# Designing a minibinder against 5-formyltetrahydrofolate cyclo-ligase

The target is 5-formyltetrahydrofolate cyclo-ligase from Micrococcales.

Target sequence: MSGTVQPYPVPHSGQDVGEAKDALRAAIRAEREKRSPRVRARAGADLAQVVGDLPQVREARCVAAYVSRPTEPDTLPLLEMLAGRGVRVLLPVLGSGLQRDWAWFTTADDLQVRAPGRPPEPGGPTLGAGALVEAEAIVAP

Starting binder: GRRFFEGLEVDDALEQLLSRGDEVTMSEVRRIPDVAALLFENNGLRVIVRVDDVREVEPVREFLRELLRELRRERRRRR

Predicted structure:
Amino acid sequence: MSGTVQPYPVPHSGQDVGEAKDALRAAIRAEREKRSPRVRARAGADLAQVVGDLPQVREARCVAAYVSRPTEPDTLPLLEMLAGRGVRVLLPVLGSGLQRDWAWFTTADDLQVRAPGRPPEPGGPTLGAGALVEAEAIVAP
Amino acid sequence: GRRFFEGLEVDDALEQLLSRGDEVTMSEVRRIPDVAALLFENNGLRVIVRVDDVREVEPVREFLRELLRELRRERRRRR
């Protein structure tokens, strides 16, 4: 019955949003590192089911998403589920001028690591920064 | 601080959502033991934020509310 102190900071009034974001991300990362690989893999599969079963996602013709970092719940199950349904999946890539651009996810085998420490990117052509407009759903980390 | 490209950020997703109008709804839509999602909707666009620890739900919700307020403020200034 005792309250369990939860480890995630809640923003306070007047706090800089960037500082709040950084603090929360650090706490989330710390908690994720405590989890076993087996728990992390189950979380990835469960999140694919939670997100993939949403009517808003099932009805979408185009979804923007991301490739997870190794310490995050795996997004590949979700990406493959969406692609298997015929949903077009946009993934972020590094564009000219070091700006965010987009490319279509096809298969896991097409994903390429372009820089150390960065998520893999699709191998196909970049679509232009404005391609995100096409997404009817955006799955954000 | 401002950084080089780091992939998809929730800030960008919410900015896209706000481009559809000011009426944004938020809900917690589903749980399976330890995971959940937060759903934001506006005029045919959805932003889904995945939560892999149900203890994150309230902190993440409050952060996203504050971020949304800040982005609205920024949009009004820029028009």

All structures here are computer models of the binder with its target, and all binding outcomes are predictions drawn from them, not measurements.

## Round 1: E56Q

With E56Q, the modelled interface improves, and this design becomes the current lead. In the binder's second helix, the glutamate packs against target Y8 and I28. Glutamine keeps that packing and adds a hydrogen bond to Y8. A neutral amide of similar size probably suits these uncharged neighbours better than a carboxylate.

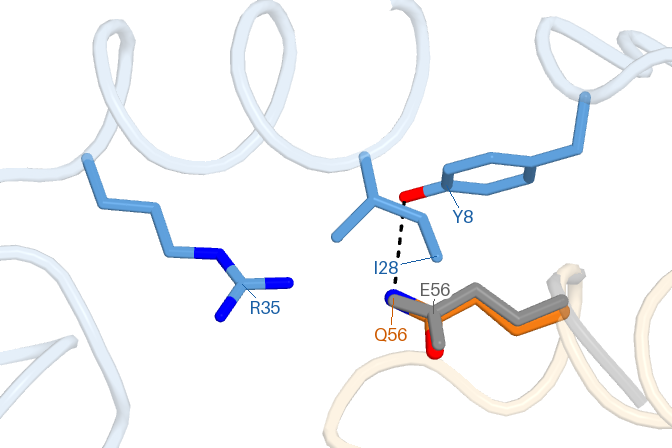
E56Q beside target Y8, I28 and R35, with the old side chain in gray, the new one in orange and target residues in blue. Only one of the repeated predictions is pictured each time, with dashes for its possible hydrogen bonds; a bond that most other predictions lack is treated as absent in the text.

## Round 2: V60S

V60S makes a much poorer predicted binder. Further along the same helix, the valine only grazes target L24, and serine only grazes Y8, so direct contacts explain little. Binder E9 also loses its salt bridge to target K21. A small polar side chain may leave too little hydrocarbon to support the helix here.

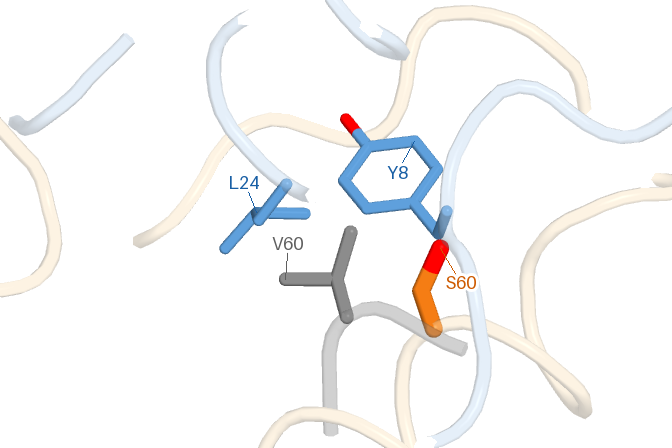
V60S with target Y8 and L24.

## Round 3: D52I

The modelled interface deteriorates sharply with D52I. This aspartate, in the loop after the binder's third strand, forms salt bridges with target R32 and R35 and rests against P73. Isoleucine keeps only the proline contact. The likely cost is leaving the arginines without their acidic partner.

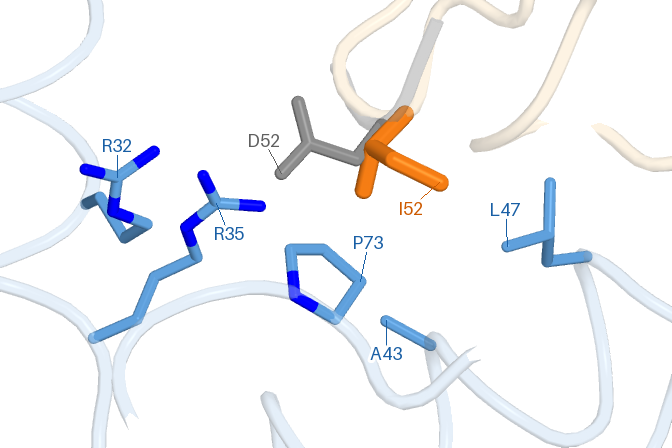
D52I with target R32, R35 and P73.

## Round 4: E9D, Q56E and E62R

Together, E9D, Q56E and E62R leave the prediction essentially unchanged, and the current lead stays. In the binder's opening loop, the shorter D9 still pairs with target K21 but no longer with R25. In the second helix, E56 gives up the hydrogen bond to target Y8, while R62 lies against target V10 and P11 as the glutamate did. Gains and losses may cancel, but they cannot be separated.

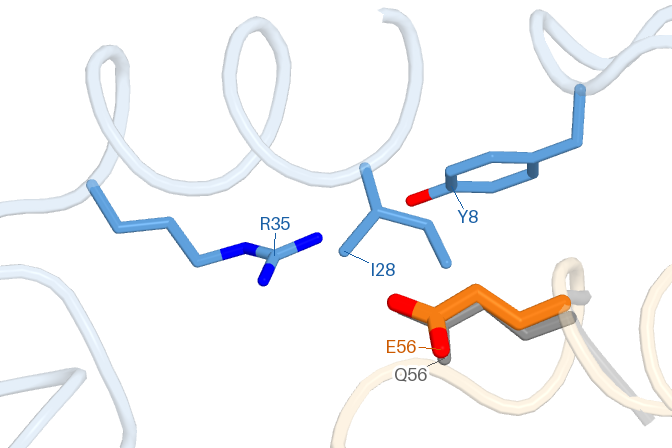
Q56E with target Y8, I28 and R35.

## Round 5: P59W

The P59W variant is predicted to bind much more weakly. The proline, in the second helix, sits against target Q6, Y8 and V10. Tryptophan loses Q6, reaches P9 and L24, and hydrogen-bonds to the P9 backbone. However, binder E9 parts from target K21, and binder V35 from target A43. The bulky ring may gain its local contacts at the expense of the wider fit.

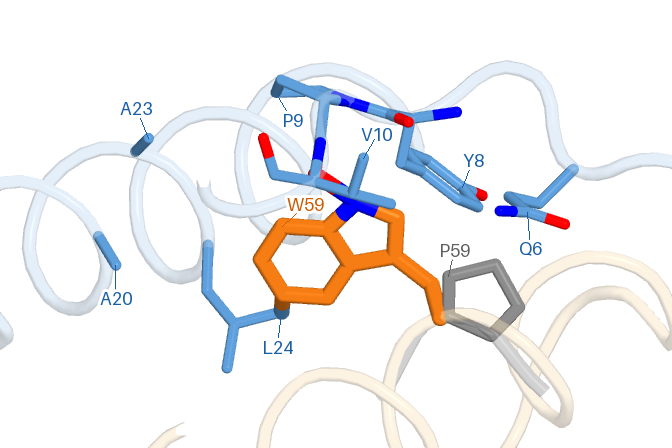
P59W with target Q6, Y8, P9, V10 and L24.

## Round 6: L39S, L45W and I48L

Combining L39S, L45W and I48L puts the design far behind in the prediction. Position 39, on the second strand, goes from brushing target Q56 to making no lasting contact. On the third strand, W45 trades target I138 for V133 and A135, and L48 trades target V51 for V139 while keeping its backbone hydrogen bonds to I138 and A140. The strands remain paired, so altered side-chain packing is a plausible cause, though no single change can be blamed.

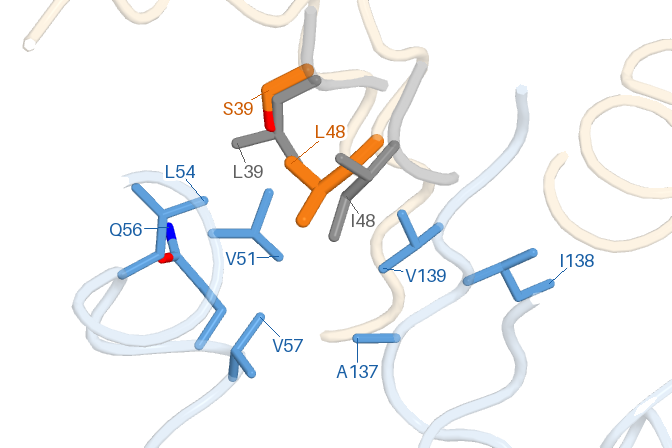
I48L and L39S with target V51, L54, Q56, I138 and V139.

## Round 7: I32R

I32R gives a better predicted binder, which takes over as the current lead. The isoleucine, in a binder loop, packs against D46 and V50 on a target helix. Arginine keeps both, reaches Q49 and forms a salt bridge with D46. It seems well matched to this mixed surface, offering a hydrocarbon stem to the valine and a positive tip to the aspartate.

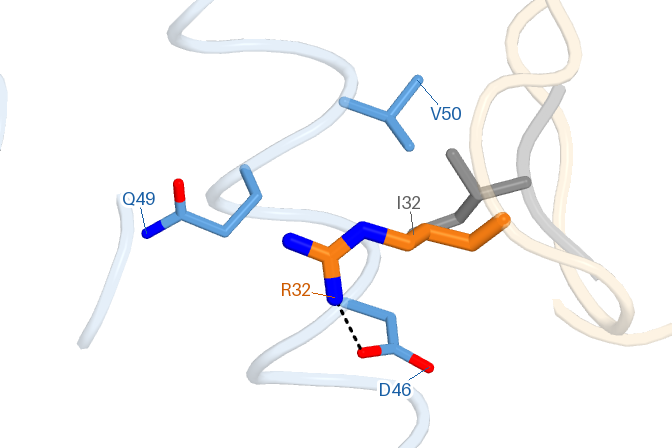
I32R with target D46, Q49 and V50.

## Round 8: D52R

With D52R, the design comes out far behind in the prediction. The salt bridges to target R32 and R35 disappear, along with the packing on P73, and the arginine merely skims target T71 and E72. The binder shifts position, and its E9 and D11 both lose target K21. Since a neutral and a positive replacement both fare badly, the negative charge at 52 is probably what matters.

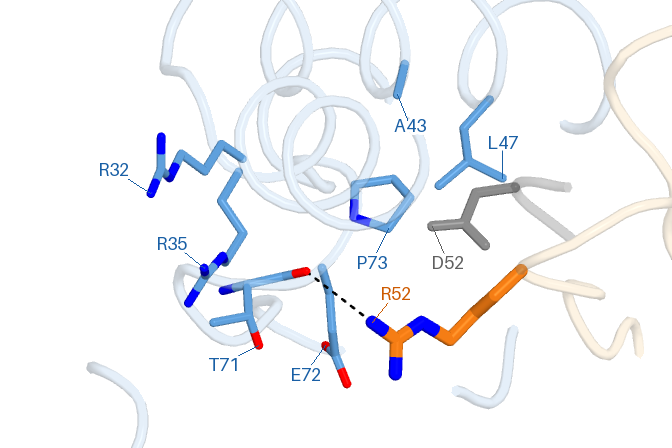
D52R with target R32, R35, T71, E72 and P73.

## Round 9: A37F

A37F causes a large deterioration in the modelled interface. On the second strand, alanine makes only slight contact with target V50 and V51, whereas phenylalanine packs against both. Meanwhile, binder V29 loses target L54, and binder R32 loses target Q49. The ring is chemically suitable but may be too large, wedging its neighbours away from the target.

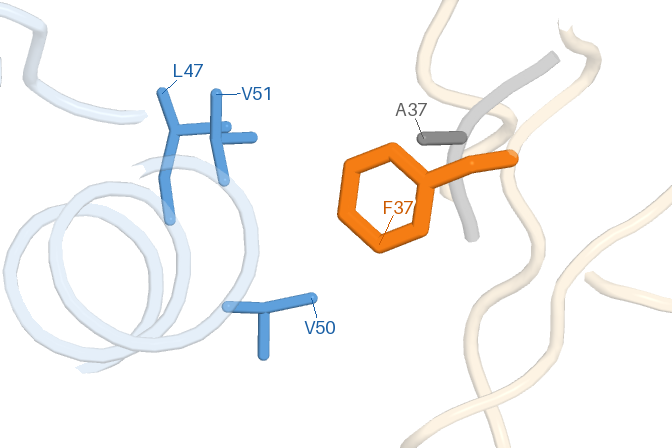
A37F with target L47, V50 and V51.

## Round 10: Q56E

Made alone, Q56E yields a poorer predicted binder. Glutamate still packs against target Y8 and I28 but lacks the hydrogen bond to Y8, and binder R32 slips off target Q49 and V50. This mirrors round 1 and supports a preference for the amide. It also suggests that the accompanying changes in round 4 masked a cost.

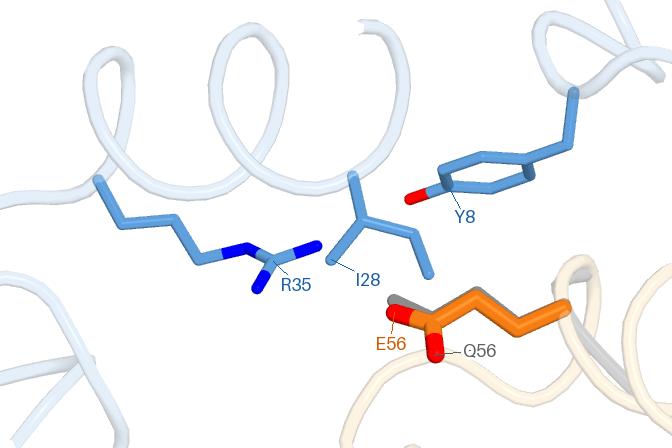
Q56E with target Y8, I28 and R35.

## Round 11: F5R

F5R makes no appreciable difference to the prediction and is not kept. In the opening loop, phenylalanine packs against target L94, while arginine only brushes L98. Neighbouring binder E6 picks up target R118. Either the aromatic contact contributes little or the loop can compensate for its loss.

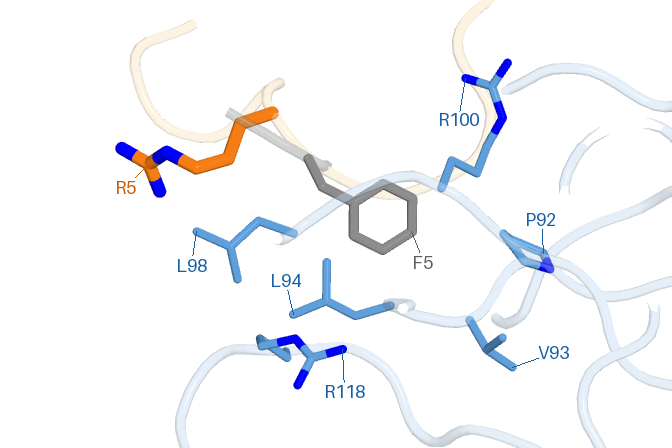
F5R with target L94, L98 and R118.

## Round 12: L8M, R32E and V47Q

The design carrying L8M, R32E and V47Q is predicted to bind far more weakly. In the opening loop, M8 holds target W102 and I138 but loses A65. Glutamate at 32 keeps none of the arginine's contacts, including the salt bridge to target D46, which probably repels it. On the third strand, Q47 touches target A140 instead of I138, bringing a polar group to a hydrophobic surface. Any of these could contribute.

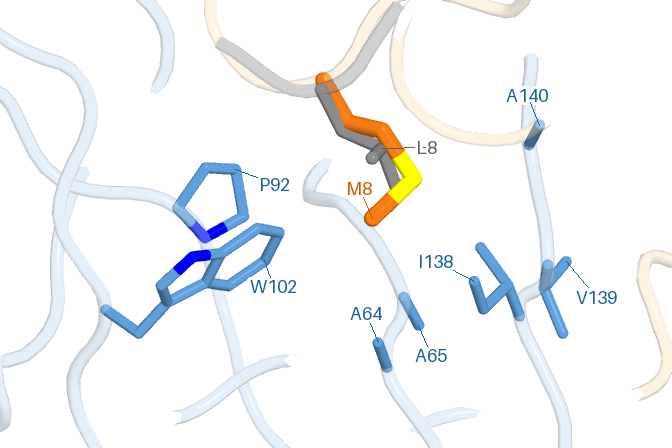
L8M with target A65, W102 and I138.

## Round 13: R46W, R55V and E66H

R46W, R55V and E66H together come out behind in the prediction. On the third strand, W46 preserves the arginine's packing and its backbone bonds to target E136 and I138. In the second helix, V55 loses the salt bridge to target E31 and the contact with P7. H66 settles against target P11, S13 and V17 and bonds to the Q15 backbone, where glutamate made only glancing contacts. The lost salt bridge is a reasonable suspect, but it is not tested alone.

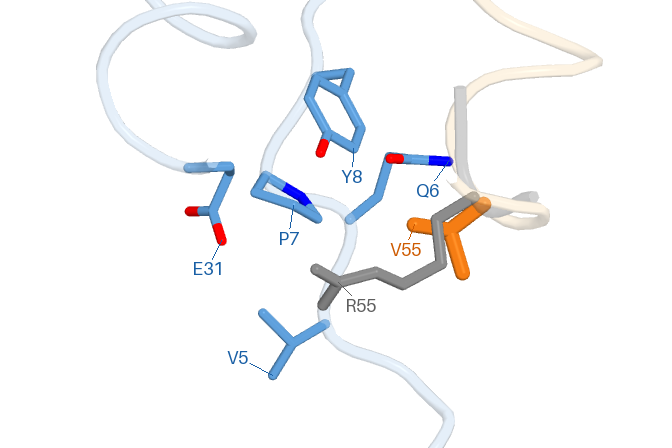
R55V with target Q6, P7, Y8 and E31.

## Round 14: R31H

The modelled interface deteriorates with R31H. In this binder loop, histidine packs against target V50, which the arginine hardly reaches. Next door, though, binder R32 loses its packing on target D46 and Q49. The new contact may come at the expense of a more useful one.

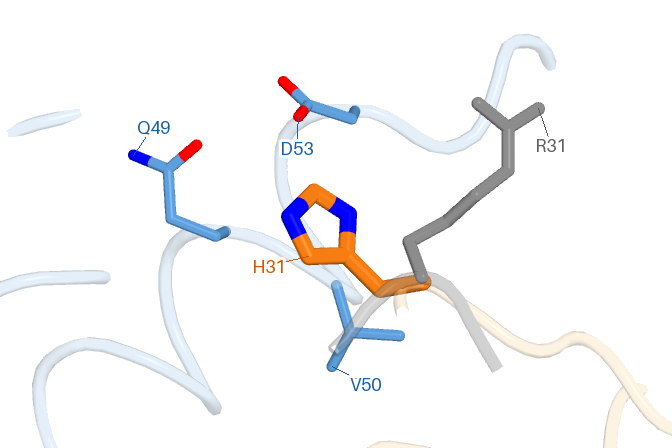
R31H with target Q49, V50 and D53.

## Round 15: Q16F

Q16F comes out about level with the current lead. Glutamine, in the first helix, packs against target L132 and I138, and phenylalanine adds V133. Binder L8 and A13 both lose target I138, however, which may offset the added hydrophobic contact.

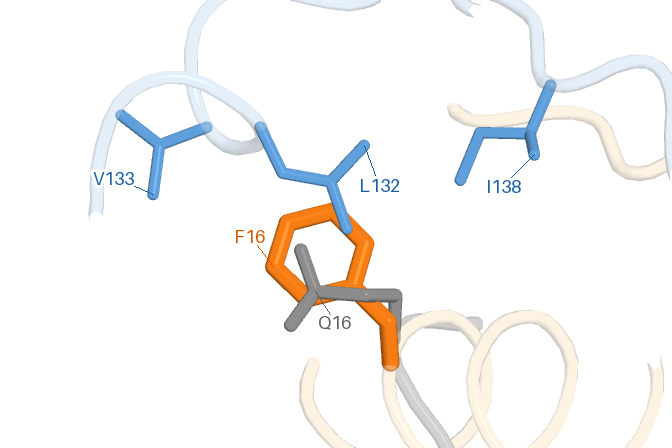
Q16F with target L132, V133 and I138.

## Round 16: Q16W

With Q16W, predicted binding is again much the same, so glutamine stays. Tryptophan keeps target L132 and I138 and extends to A135 and A137, while binder L45 loses target E136 and I138. Both aromatic residues appear to redistribute packing around I138 without improving it overall.

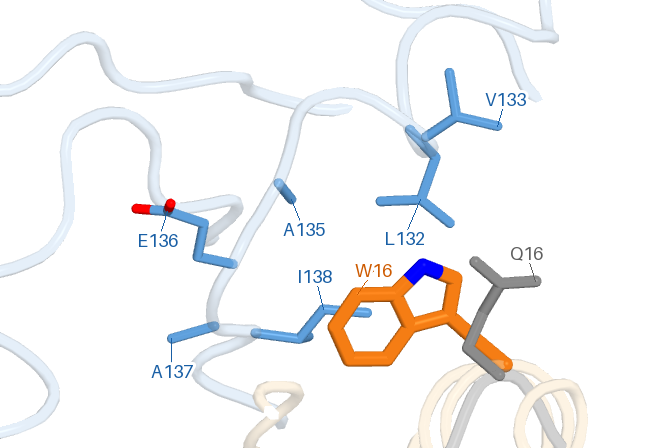
Q16W with target L132, A135, A137 and I138.

## Round 17: E6D, R50L and V60K

E6D, R50L and V60K give a design that is predicted to bind more tightly and becomes the current lead. In the opening loop, D6 lightly touches target R69 and P119, where glutamate had no lasting contact. On the third strand, R50 hydrogen-bonds to target Y66 and the backbone of P73 and D74. Leucine gives up these bonds, keeps L47 and V139, packs against Y66 and makes a backbone bond to A140. K60 only skims target L24, I28 and P141, and binder Q56 loses its hydrogen bond to target Y8.

Leucine plausibly suits its hydrophobic surroundings, and lysine's long stem may supply what serine lacked at 60, but the gain belongs to the changes as a group.

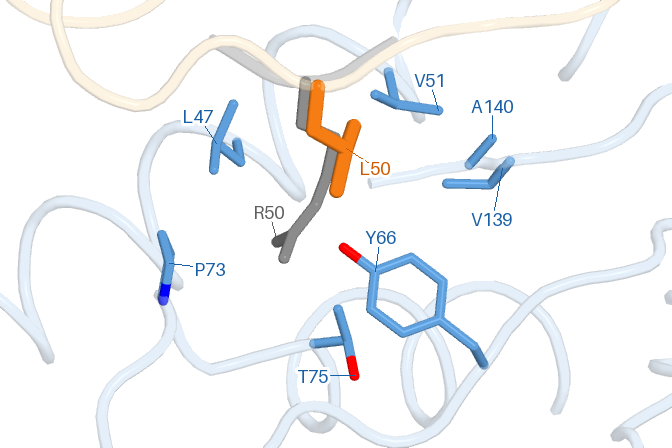
R50L with target L47, Y66, P73, V139 and A140.

## The final design

The best design is that of round 17, which carries E6D, I32R, R50L, E56Q and V60K. It is a far better predicted binder than the starting sequence, and its interface is modelled with confidence.

Final binder: GRRFFDGLEVDDALEQLLSRGDEVTMSEVRRRPDVAALLFENNGLRVIVLVDDVRQVEPKREFLRELLRELRRERRRRR

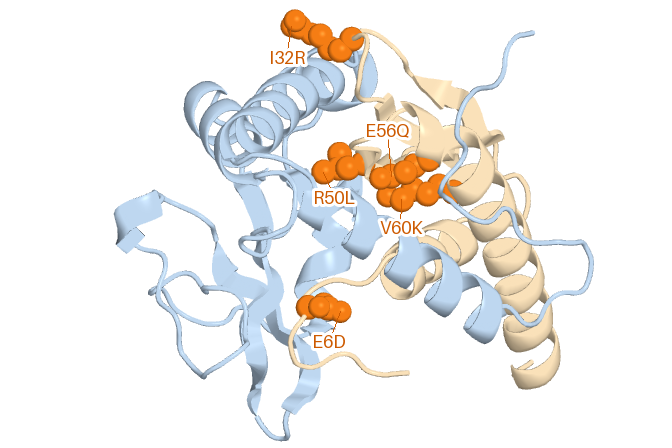
The final complex, with the target in pale blue, the binder in pale orange and side chains that differ from the start as orange spheres.

## What this target wants from a binder

The predictions favor a binder whose third strand pairs with the target backbone from E136 to A140. Hydrophobic side chains at binder 8, 45, 47, 48 and 50 cover the surrounding surface, including target L47, V51, L54, W102 and I138, although these positions were only varied in combinations.

Around this core, the models favor matched charges. The clearest case is aspartate at binder 52, facing target R32 and R35. Binder E9 and D11 meet target K21, D12 meets R100, and R55 meets E31. Arginine is preferred at binder 32, beside target D46 and V50, though its salt bridge is absent from the final model. Glutamine beats glutamate at binder 56, against target Y8 and I28.

The predictions argue against bulky aromatics at binder 37 and 59, serine at 60, histidine at 31 and loss of the acid at 52. Position 5 tolerates arginine and position 16 tolerates aromatics, without predicted benefit. Extra contact at one residue is a poor guide when established contacts elsewhere are lost.